The target is an SH3b domain-containing protein from Lachnospiraceae.

Target sequence: MIYSNATFTPYLVRVSIEDLNIRKGPGTDYDKTGKYTGKGAFTIVEEAEGKGASLWGLLKSYQKKRNGWISLDYAERV

Starting antibody Fv, with VH and VL each numbered sequentially: VH: QVQLVQSGAEVKKPGASVKVSCKAFGYTFTDHRMHWVRQAPGQGLEWVGWINPDIGKTNYAQKFQGRVTMTRDTSISTAYMELSRLRSDDTAVYYCARADEEPKFLGIWGQGTMVTVSS VL: DIQMTQSPSSVSASVGDRVTIACRASESVRKLLNWYQQRPGKAPQLLIYAASTLQSGVPSRFSGSGSGTDFTLTINSLQPEDFATYYCQQIRSDRRTFGGGTKLEIK

In silico complex, binder last:
């Protein structure tokens, strides 16, 4: 098992759809949190491959309480 | 089994409106966007738009803005497409199609509804 | 909207042939491109998504390639059941668009 976050540089993405699911893990085989991101800018702190998207990104925002995994197919790096 | 069942064929005069229904079976209706795609006789596929049935959000192809309205009734798992001010070049088979949950493709299609617009 | 151009519009080929169908986007769609097969009188069926990933149950004689603006669908060893029209579709934008279609006729 290799799990390393040492070299990841967080980055900002813009989400332009209201109904992007936030999931508990990187894949459509992980449960939805029941929340959408909404439109806006979000910080990606980790990436992972997973079912249902080209790449998954982990959101981390204590202020917005919108933590979880989103499909990066609907997010554009800013 | 997952399936989409559409309303029957319609014959309309120019200037009228048509409302096609698409009833969903075998899955959670609100988990998937519903797309509408049309095909004129002998022609290619033309995307009309989608609706997110969870929140009612829609997105329409530019050429249909102002003439198409997509709605749904979640209590009966049914999506609707209404096209107004019909003209003869709206004659087509209209399909509903379900997107996957993080929509990458249209995997499940209804049988199609022929709409004929003639004077 | 992103315009999708398919070529050729029709092709006639024999059983066992290799057929290649092209799809070009007016701007980059990365790998967000699907291929659908439509047999006469039927609704379209998904064949390939993400440019190159075969849908479950699709024979291995089908393959897709490309990225950005230029994509191809290849059918190796054409079979009689492959008589159909093939459509590409981009999904990079919310306003999805299809190519004009390629009708494959079996001699």
């Amino acid at each position: 098992m290799i799990y390393s976050n040492a070299t990841f540089t967080p980055y900002l993405v813009r989400v332009s759809i209201e109904d992007l699911n936030i999931r508990k893990g990187p894949g459509t085989d992980y449960d939805k949190t029941g929340k959408y991101t909404g439109k806006g800018a979000f910080t990606i702190v980790e990436e992972a491959e997973g079912k249902g998207a080209s790449l998954w990104g982990l959101l981390k925002s204590y202020q917005k309480k919108r933590n979880g995994w989103i499909s990066l197919d609907y997010a554009e790096r800013v | 089994q997952v399936q989409l069942v559409q309303s029957g064929a319609e014959v309309k005069k120019p200037g009228a409106s048509v409302k096609v229904s698409c009833k969903a079976f075998g899955y959670t209706f609100t988990d998937h966007r519903m797309h509408w795609v049309r095909q004129a006789p002998g022609q290619g596929l033309e995307w009309v738009g989608w609706i997110n049935p969870d929140i009612g959000k829609t997105n329409y192809a530019q050429k249909f803005q102002g003439r198409v309205t997509m709605t749904r009734d979640t209590s009966i798992s049914t999506a609707y497409m209404e096209l107004s001010r019909l003209r003869s070049d709206d004659t087509a088979v209209y399909y509903c199609a379900r997107a996957d949950e993080e929509p990458k493709f249209l995997g499940i299609w209804g049988q199609g509804t022929m709409v004929t617009v003639s004077s | 909207d992103i315009q999708m151009t398919q070529s050729p519009s029709s092709v006639s080929a024999s059983v066992g042939d290799r057929v290649t169908i092209a799809c070009r986007a007016s701007e980059s769609v990365r790998k967000l491109l699907n291929w659908y097969q439509q047999r006469p009188g039927k609704a379209p069926q998904l064949l390939i998504y993400a440019a190159s990933t075969l849908q479950s149950g699709v024979p291995s004689r089908f393959s897709g390639s490309g990225s950005g603006t230029d994509f191809t669908l290849t059918i190796n060893s054409l079979q009689p059941e492959d008589f159909a029209t093939y459509y590409c579709q981009q999904i990079r934008s919310d306003r999805r668009t299809f190519g004009g279609g390629t009708k494959l006729e079996i001699k």

All structures and effects on binding described here are computed, not measured.

## Mutant 1: VH Arg33→Asn

VH Arg33, in CDR-H1, lies against the target's Asp19 and forms a salt bridge with it. The swap to asparagine is predicted to strengthen binding. The shorter amide hydrogen-bonds to both Asp19 and Tyr36 of the target, although VH Glu101 loses its salt bridge to target Lys32. A compact polar group seems to suit this spot better than a long cation. This mutant becomes the working design.

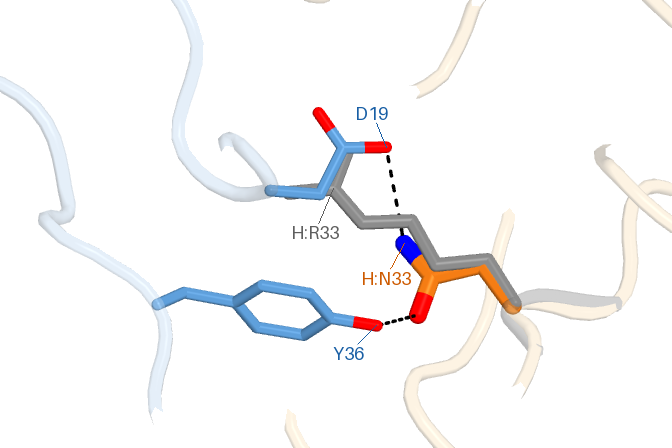
VH Arg33→Asn beside target Asp19 and Tyr36, with the old binder laid onto the new pose, the old side chain gray, the new one orange and target residues blue. Throughout, dashed lines are the polar contacts of just the one model drawn; the text counts only contacts that most of the models share.

## Mutant 2: VH Glu102→Ala

In CDR-H3, VH Glu102 pairs with the target's Arg23, hydrogen-bonds to Asn21 and rests against Trp56. Trimming it to alanine leaves predicted binding about the same, and the working design keeps glutamate. Alanine only grazes target Thr28 and Gly52, but VH Lys104 gains contact with target Ile17 and a salt bridge to Asp19, which may offset the loss.

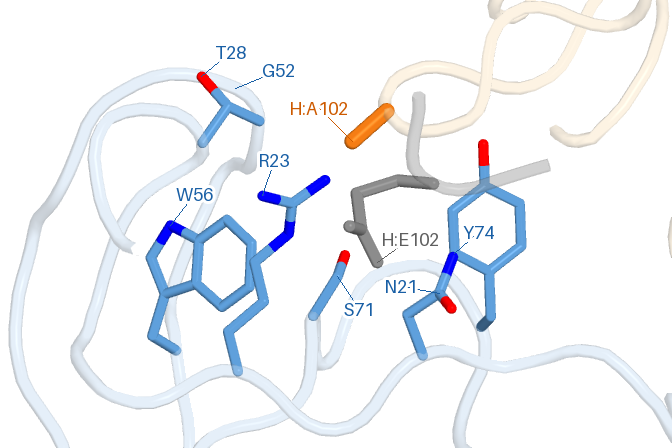
VH Glu102→Ala among target Asn21, Arg23, Thr28, Gly52 and Trp56.

## Mutant 3: VL Asp94→His

VL Asp94, in CDR-L3, touches the target's Ile17, hydrogen-bonds to the Glu18 backbone and pairs with Lys39, while lying near the like charges of Glu18 and Asp19. Histidine is predicted to weaken binding and is set aside. It merely brushes Lys39, and VH Asn33 loses its bond to Asp19. The aspartate's polar contacts apparently outweigh any repulsion from its acidic neighbors.

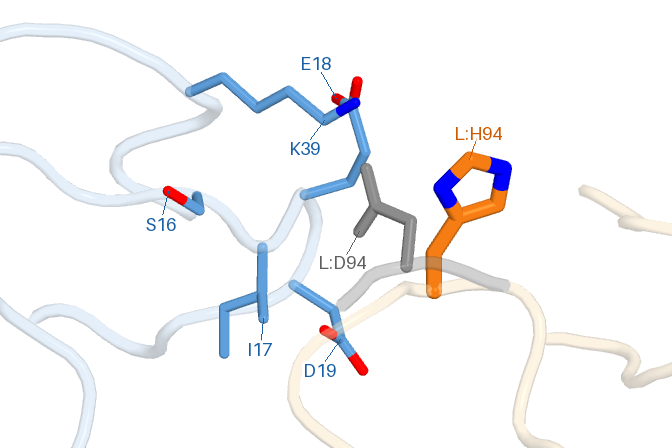
VL Asp94→His near target Ile17, Glu18, Asp19 and Lys39.

## Mutant 4: VH Lys57→His and VH Glu102→Met

VH Lys57, in CDR-H2, leans on target Glu18, while VH Glu102 engages target Asn21, Arg23 and Trp56. Together the swaps are predicted to weaken binding, and neither is kept. The modelled placement of this mutant is too uncertain for contacts to explain the result or single out either swap.

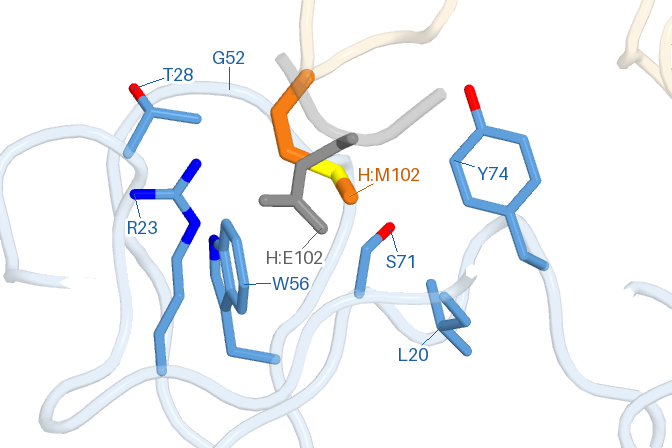
VH Glu102→Met with target Arg23, Thr28, Trp56 and Tyr74.

## Mutant 5: VH Pro103→Gly

The ring of VH Pro103 sits against target Asp19. With glycine in its place, binding is predicted to weaken, so proline stays. Glycine makes a backbone hydrogen bond to target Tyr74 but has no side chain to bury, and it probably leaves CDR-H3 more flexible.

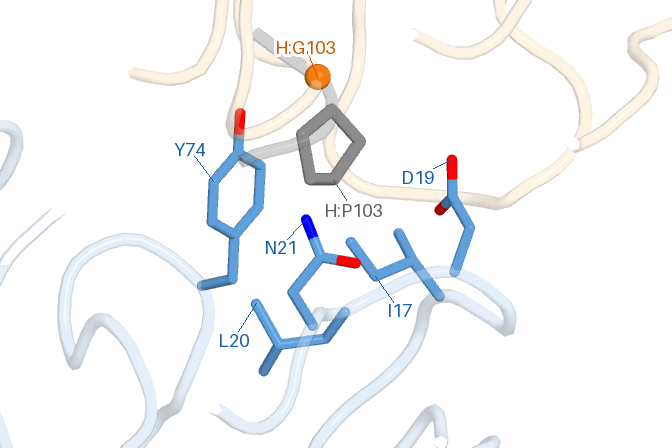
VH Pro103→Gly near target Asp19 and Tyr74.

## Mutant 6: VH Asn33→Gln and VH Lys57→Arg

VH Asn33 hydrogen-bonds to target Asp19 and Tyr36, and VH Lys57 touches target Glu18. This pair is predicted to strengthen binding, and both swaps enter the working design.

Glutamine keeps the hydrogen bonds and also settles against Asp19, while arginine lies along Tyr36. Elsewhere, VH Glu101 regains its salt bridge to target Lys32, and VH Lys104 forms one with Asp19. Fuller engagement of Asp19 may explain the gain, though neither swap can be credited alone.

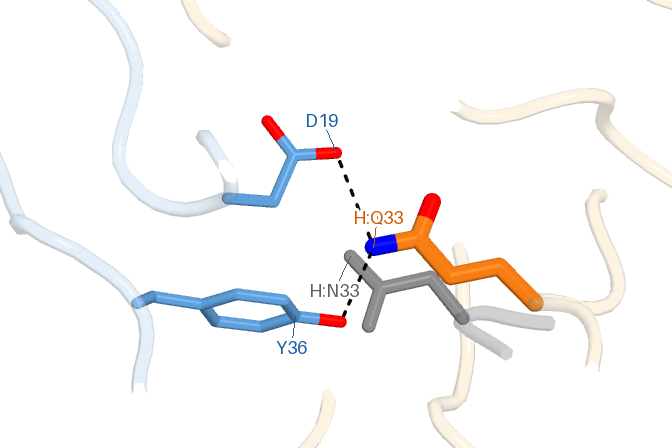
VH Asn33→Gln beside target Asp19 and Tyr36.

## Mutant 7: VL Leu32→Phe and VL Arg96→Lys

VL Leu32, in CDR-L1, contacts target Tyr74, and VL Arg96, in CDR-L3, pairs with target Asp19. The double swap is predicted to weaken binding and is dropped. Phenylalanine reaches target Asp73 as well as Tyr74, and lysine preserves the salt bridge. The cost may lie elsewhere: VL Arg30 loses a hydrogen bond to the target's Ala75 backbone, and VH Lys104 leaves target Ile17.

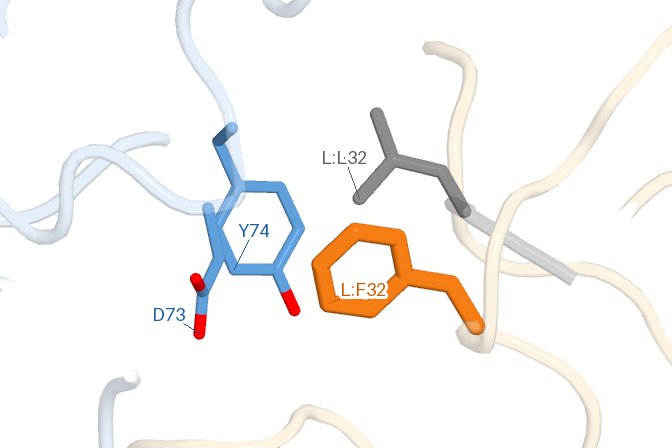
VL Leu32→Phe next to target Asp73 and Tyr74.

## Mutant 8: VH Asn52→Tyr

In CDR-H2, VH Asn52 hydrogen-bonds to target Tyr36. Tyrosine here is predicted to weaken binding sharply, and asparagine is retained. The new ring presses against Tyr36 without the hydrogen bond, and VH Lys104 loses touch with target Ile17. The position seems to call for a small polar group.

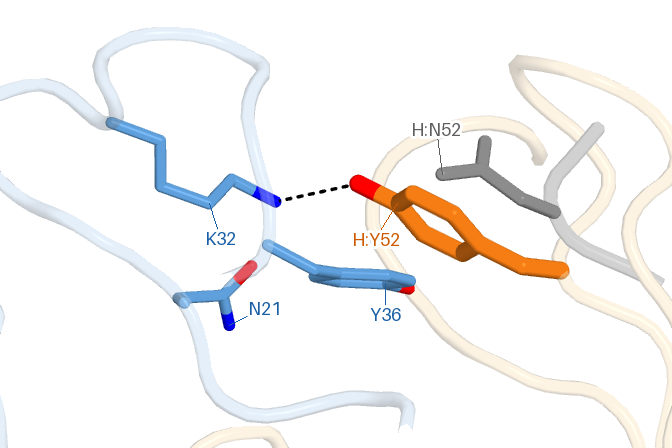
VH Asn52→Tyr with target Asn21, Lys32 and Tyr36.

## Mutant 9: VH Asp31→Gln and VH Lys104→Leu

The backbone of VH Asp31, in CDR-H1, hydrogen-bonds to target Lys32. VH Lys104, in CDR-H3, touches target Ile17 and Tyr74 and holds Asp19 by both side chain and backbone. Predicted binding is essentially unchanged by the swaps, and the working design stands.

Leucine keeps the Tyr74 contacts but gives up Asp19, which also loses its salt bridge to VL Arg96. New hydrogen bonds, from VH Gln31 to Lys32 and from VH Asn52 to Asp19, may compensate.

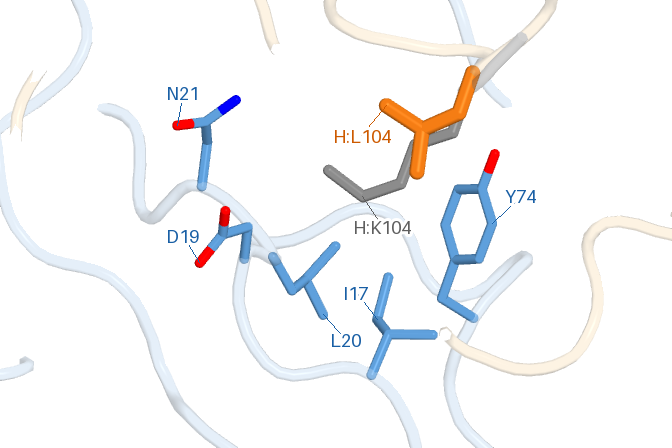
VH Lys104→Leu among target Ile17, Asp19 and Tyr74.

## Mutant 10: VH Asn52→Asp and VH Glu102→Tyr

VH Asn52 bonds to target Tyr36, and VH Glu102 to target Asn21 and Arg23. Changing both is predicted to weaken binding, so neither swap is carried forward. Aspartate keeps the Tyr36 bond, while tyrosine lies against target Gly52 and Ala53 and hydrogen-bonds to Ser54 and Asp73. These contacts may not repay the lost salt bridges from VH Glu102 to Arg23 and VH Glu101 to target Lys32, though the new charge at VH 52 could also contribute.

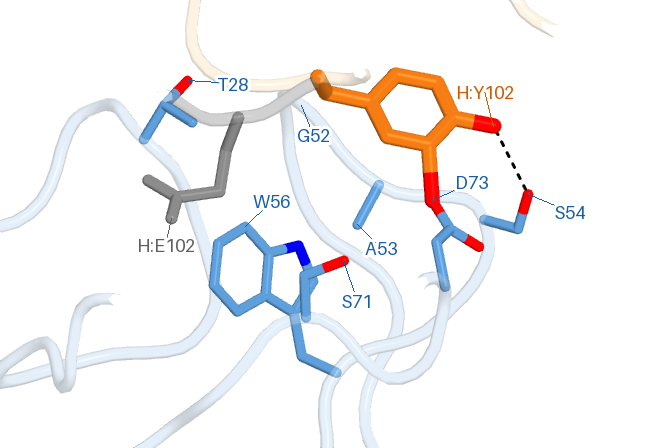
VH Glu102→Tyr near target Gly52, Ala53, Ser54 and Asp73.

## Mutant 11: VL Ser93→Gly and VL Asp94→Ser

VL Ser93 lightly skims target Ser16 and Ile17, and its neighbor VL Asp94 engages target Ile17, Glu18 and Lys39. Binding is predicted to weaken greatly, and the pair is discarded. No reliable model of the complex emerges, so the new contacts are unknown. Loss of the aspartate is a plausible cause, given mutant 3, but glycine may also loosen CDR-L3.

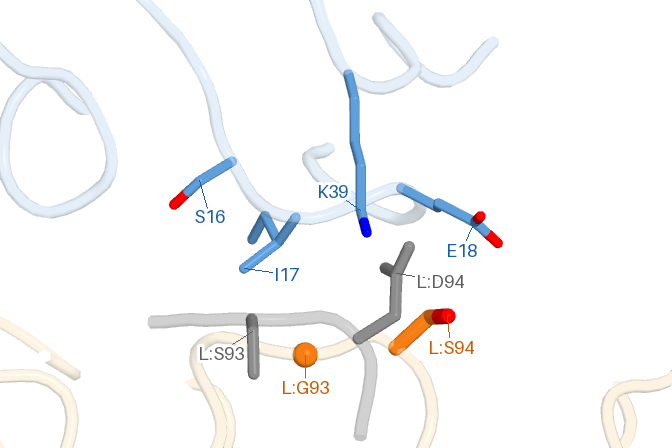
VL Ser93→Gly and Asp94→Ser with target Ser16, Ile17, Glu18 and Lys39.

## Mutant 12: VH Arg57→Gln and VH Glu102→Leu

VH Arg57 rests on target Tyr36, while VH Glu102 makes its polar links to target Asn21 and Arg23. These swaps are predicted to weaken binding and are left out. Glutamine stays on Tyr36, and leucine trades the polar links for contact with target Thr28, Trp56, Ser71 and Tyr74. Since alanine is tolerated at VH 102, uncharged bulk is a likelier problem than the missing charge alone, although the swap at VH 57 may share the blame.

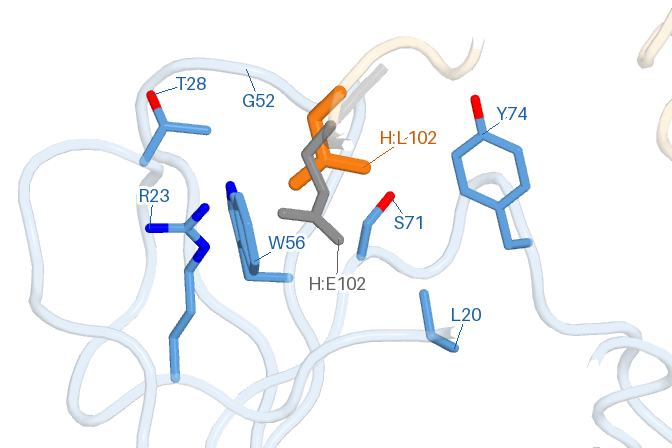
VH Glu102→Leu among target Arg23, Thr28, Trp56, Ser71 and Tyr74.

## Mutant 13: VH Arg57→Leu and VH Pro103→Tyr

VH Arg57 contacts target Tyr36, and VH Pro103 by now makes only glancing contact with target Gly52 and Tyr74. The combination is predicted to strengthen binding and becomes the working design.

Leucine lies against target Glu18. Tyrosine covers target Gly52 and Ala53, whose small size probably leaves room for a ring, and its backbone bonds to Tyr74. VH Asp31 gains a salt bridge to target Lys32, and VH Asn52 and Asp54 gain hydrogen bonds to target Asp19 and Tyr36 respectively, while VH Lys104 draws away from Asp19. Either swap could drive the gain.

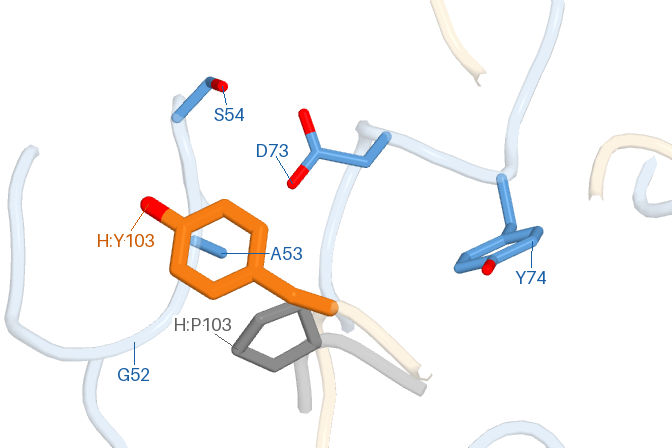
VH Pro103→Tyr beside target Gly52, Ala53 and Tyr74.

## Mutant 14: VH Lys104→Arg

VH Lys104 now touches only target Tyr74. Arginine is predicted to strengthen binding and joins the working design. It keeps that contact and reaches target Asp19, making a salt bridge with the side chain and a hydrogen bond to the backbone. Its greater length and broad guanidinium group likely let it serve both target residues at once in this setting.

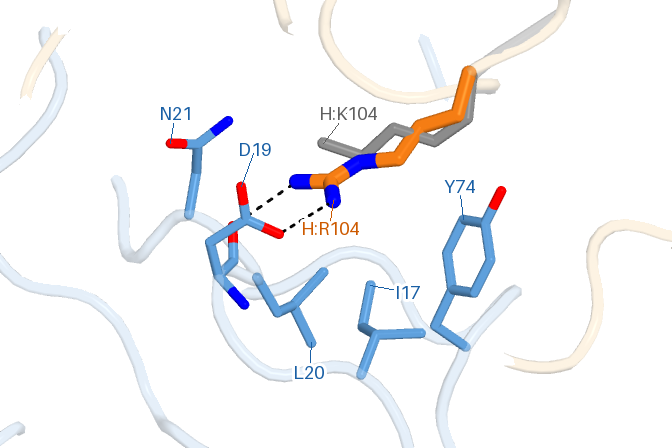
VH Lys104→Arg with target Asp19 and Tyr74.

## Mutant 15: VH Tyr103→Gly

VH Tyr103 lies over target Gly52 and Ala53 and hydrogen-bonds to the Ala53 backbone. Removing its side chain is predicted to weaken binding, so tyrosine remains. Glycine retains only a backbone bond to target Tyr74, and VH Glu101 exchanges its salt bridges with target Arg23 and Lys32 for contacts with Asn21 and Thr28. As in mutant 5, glycine probably costs both packing and loop definition.

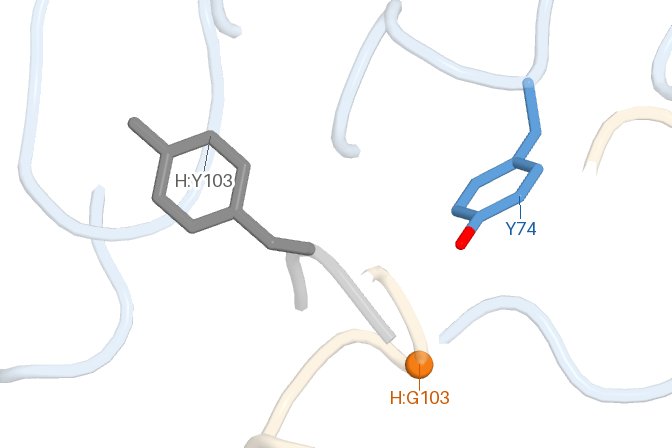
VH Tyr103→Gly near target Tyr74, with the old binder laid onto the new pose.

## Mutant 16: VH Asp54→Thr and VH Arg104→Met

VH Asp54, in CDR-H2, hydrogen-bonds to target Tyr36, and VH Arg104 spans target Asp19 and Tyr74. Together the swaps are predicted to weaken binding severely, and neither is adopted. Threonine scarcely reaches Tyr36, while methionine contacts target Ile17 and Tyr74 but cannot pair with Asp19. VH Tyr103 also loses its bond to target Ala53. Unlike in mutant 9, no new hydrogen bonds offset the losses, which may explain the size of the effect.

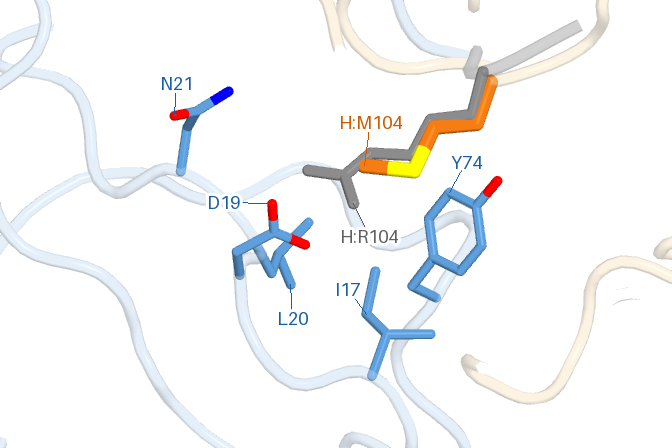
VH Arg104→Met among target Ile17, Asp19 and Tyr74.

## What the predictions favor

The best design is mutant 14, which differs from the start by VH Arg33→Gln, Lys57→Leu, Pro103→Tyr and Lys104→Arg. It is predicted to bind far more strongly than the starting Fv, and its interface is modelled with confidence.

Its sequence: VH: QVQLVQSGAEVKKPGASVKVSCKAFGYTFTDHQMHWVRQAPGQGLEWVGWINPDIGLTNYAQKFQGRVTMTRDTSISTAYMELSRLRSDDTAVYYCARADEEYRFLGIWGQGTMVTVSS VL: DIQMTQSPSSVSASVGDRVTIACRASESVRKLLNWYQQRPGKAPQLLIYAASTLQSGVPSRFSGSGSGTDFTLTINSLQPEDFATYYCQQIRSDRRTFGGGTKLEIK

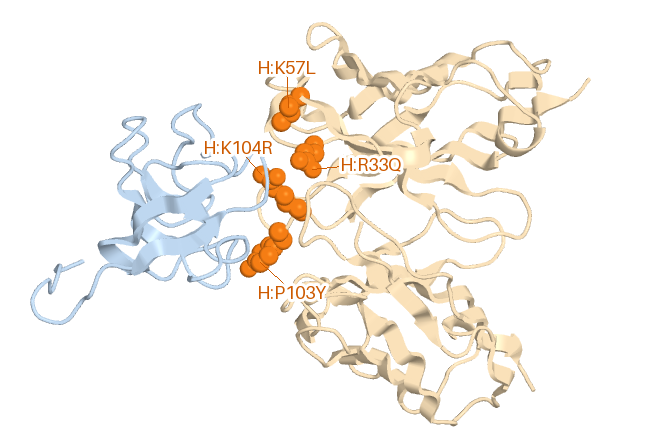
The whole final complex, with the target pale blue, the binder pale orange and side chains that differ from the start as orange spheres.

The predictions favor a binder that surrounds the target's Asp19 and Tyr36 with polar partners: an amide at VH 33, small hydrogen-bonding residues at VH 52 and 54, and arginine at VH 104. Acidic residues at VH 31, 101 and 102 meet the target's Lys32 and Arg23, although alanine can stand in at VH 102. Aspartate at VL 94 pairs with target Lys39 and is favored despite the acids nearby. For packing, the preferred design has tyrosine at VH 103 over target Gly52 and Ala53, introduced together with leucine at VH 57, and leucine at VL 32 against target Tyr74.

The predictions disfavor glycine at VH 103, a large ring at VH 52 and replacement of VL Asp94. On the less direct evidence of double swaps, they also disfavor bulky uncharged residues at VH 102, and giving up polar contacts to target Asp19 and Tyr36 together.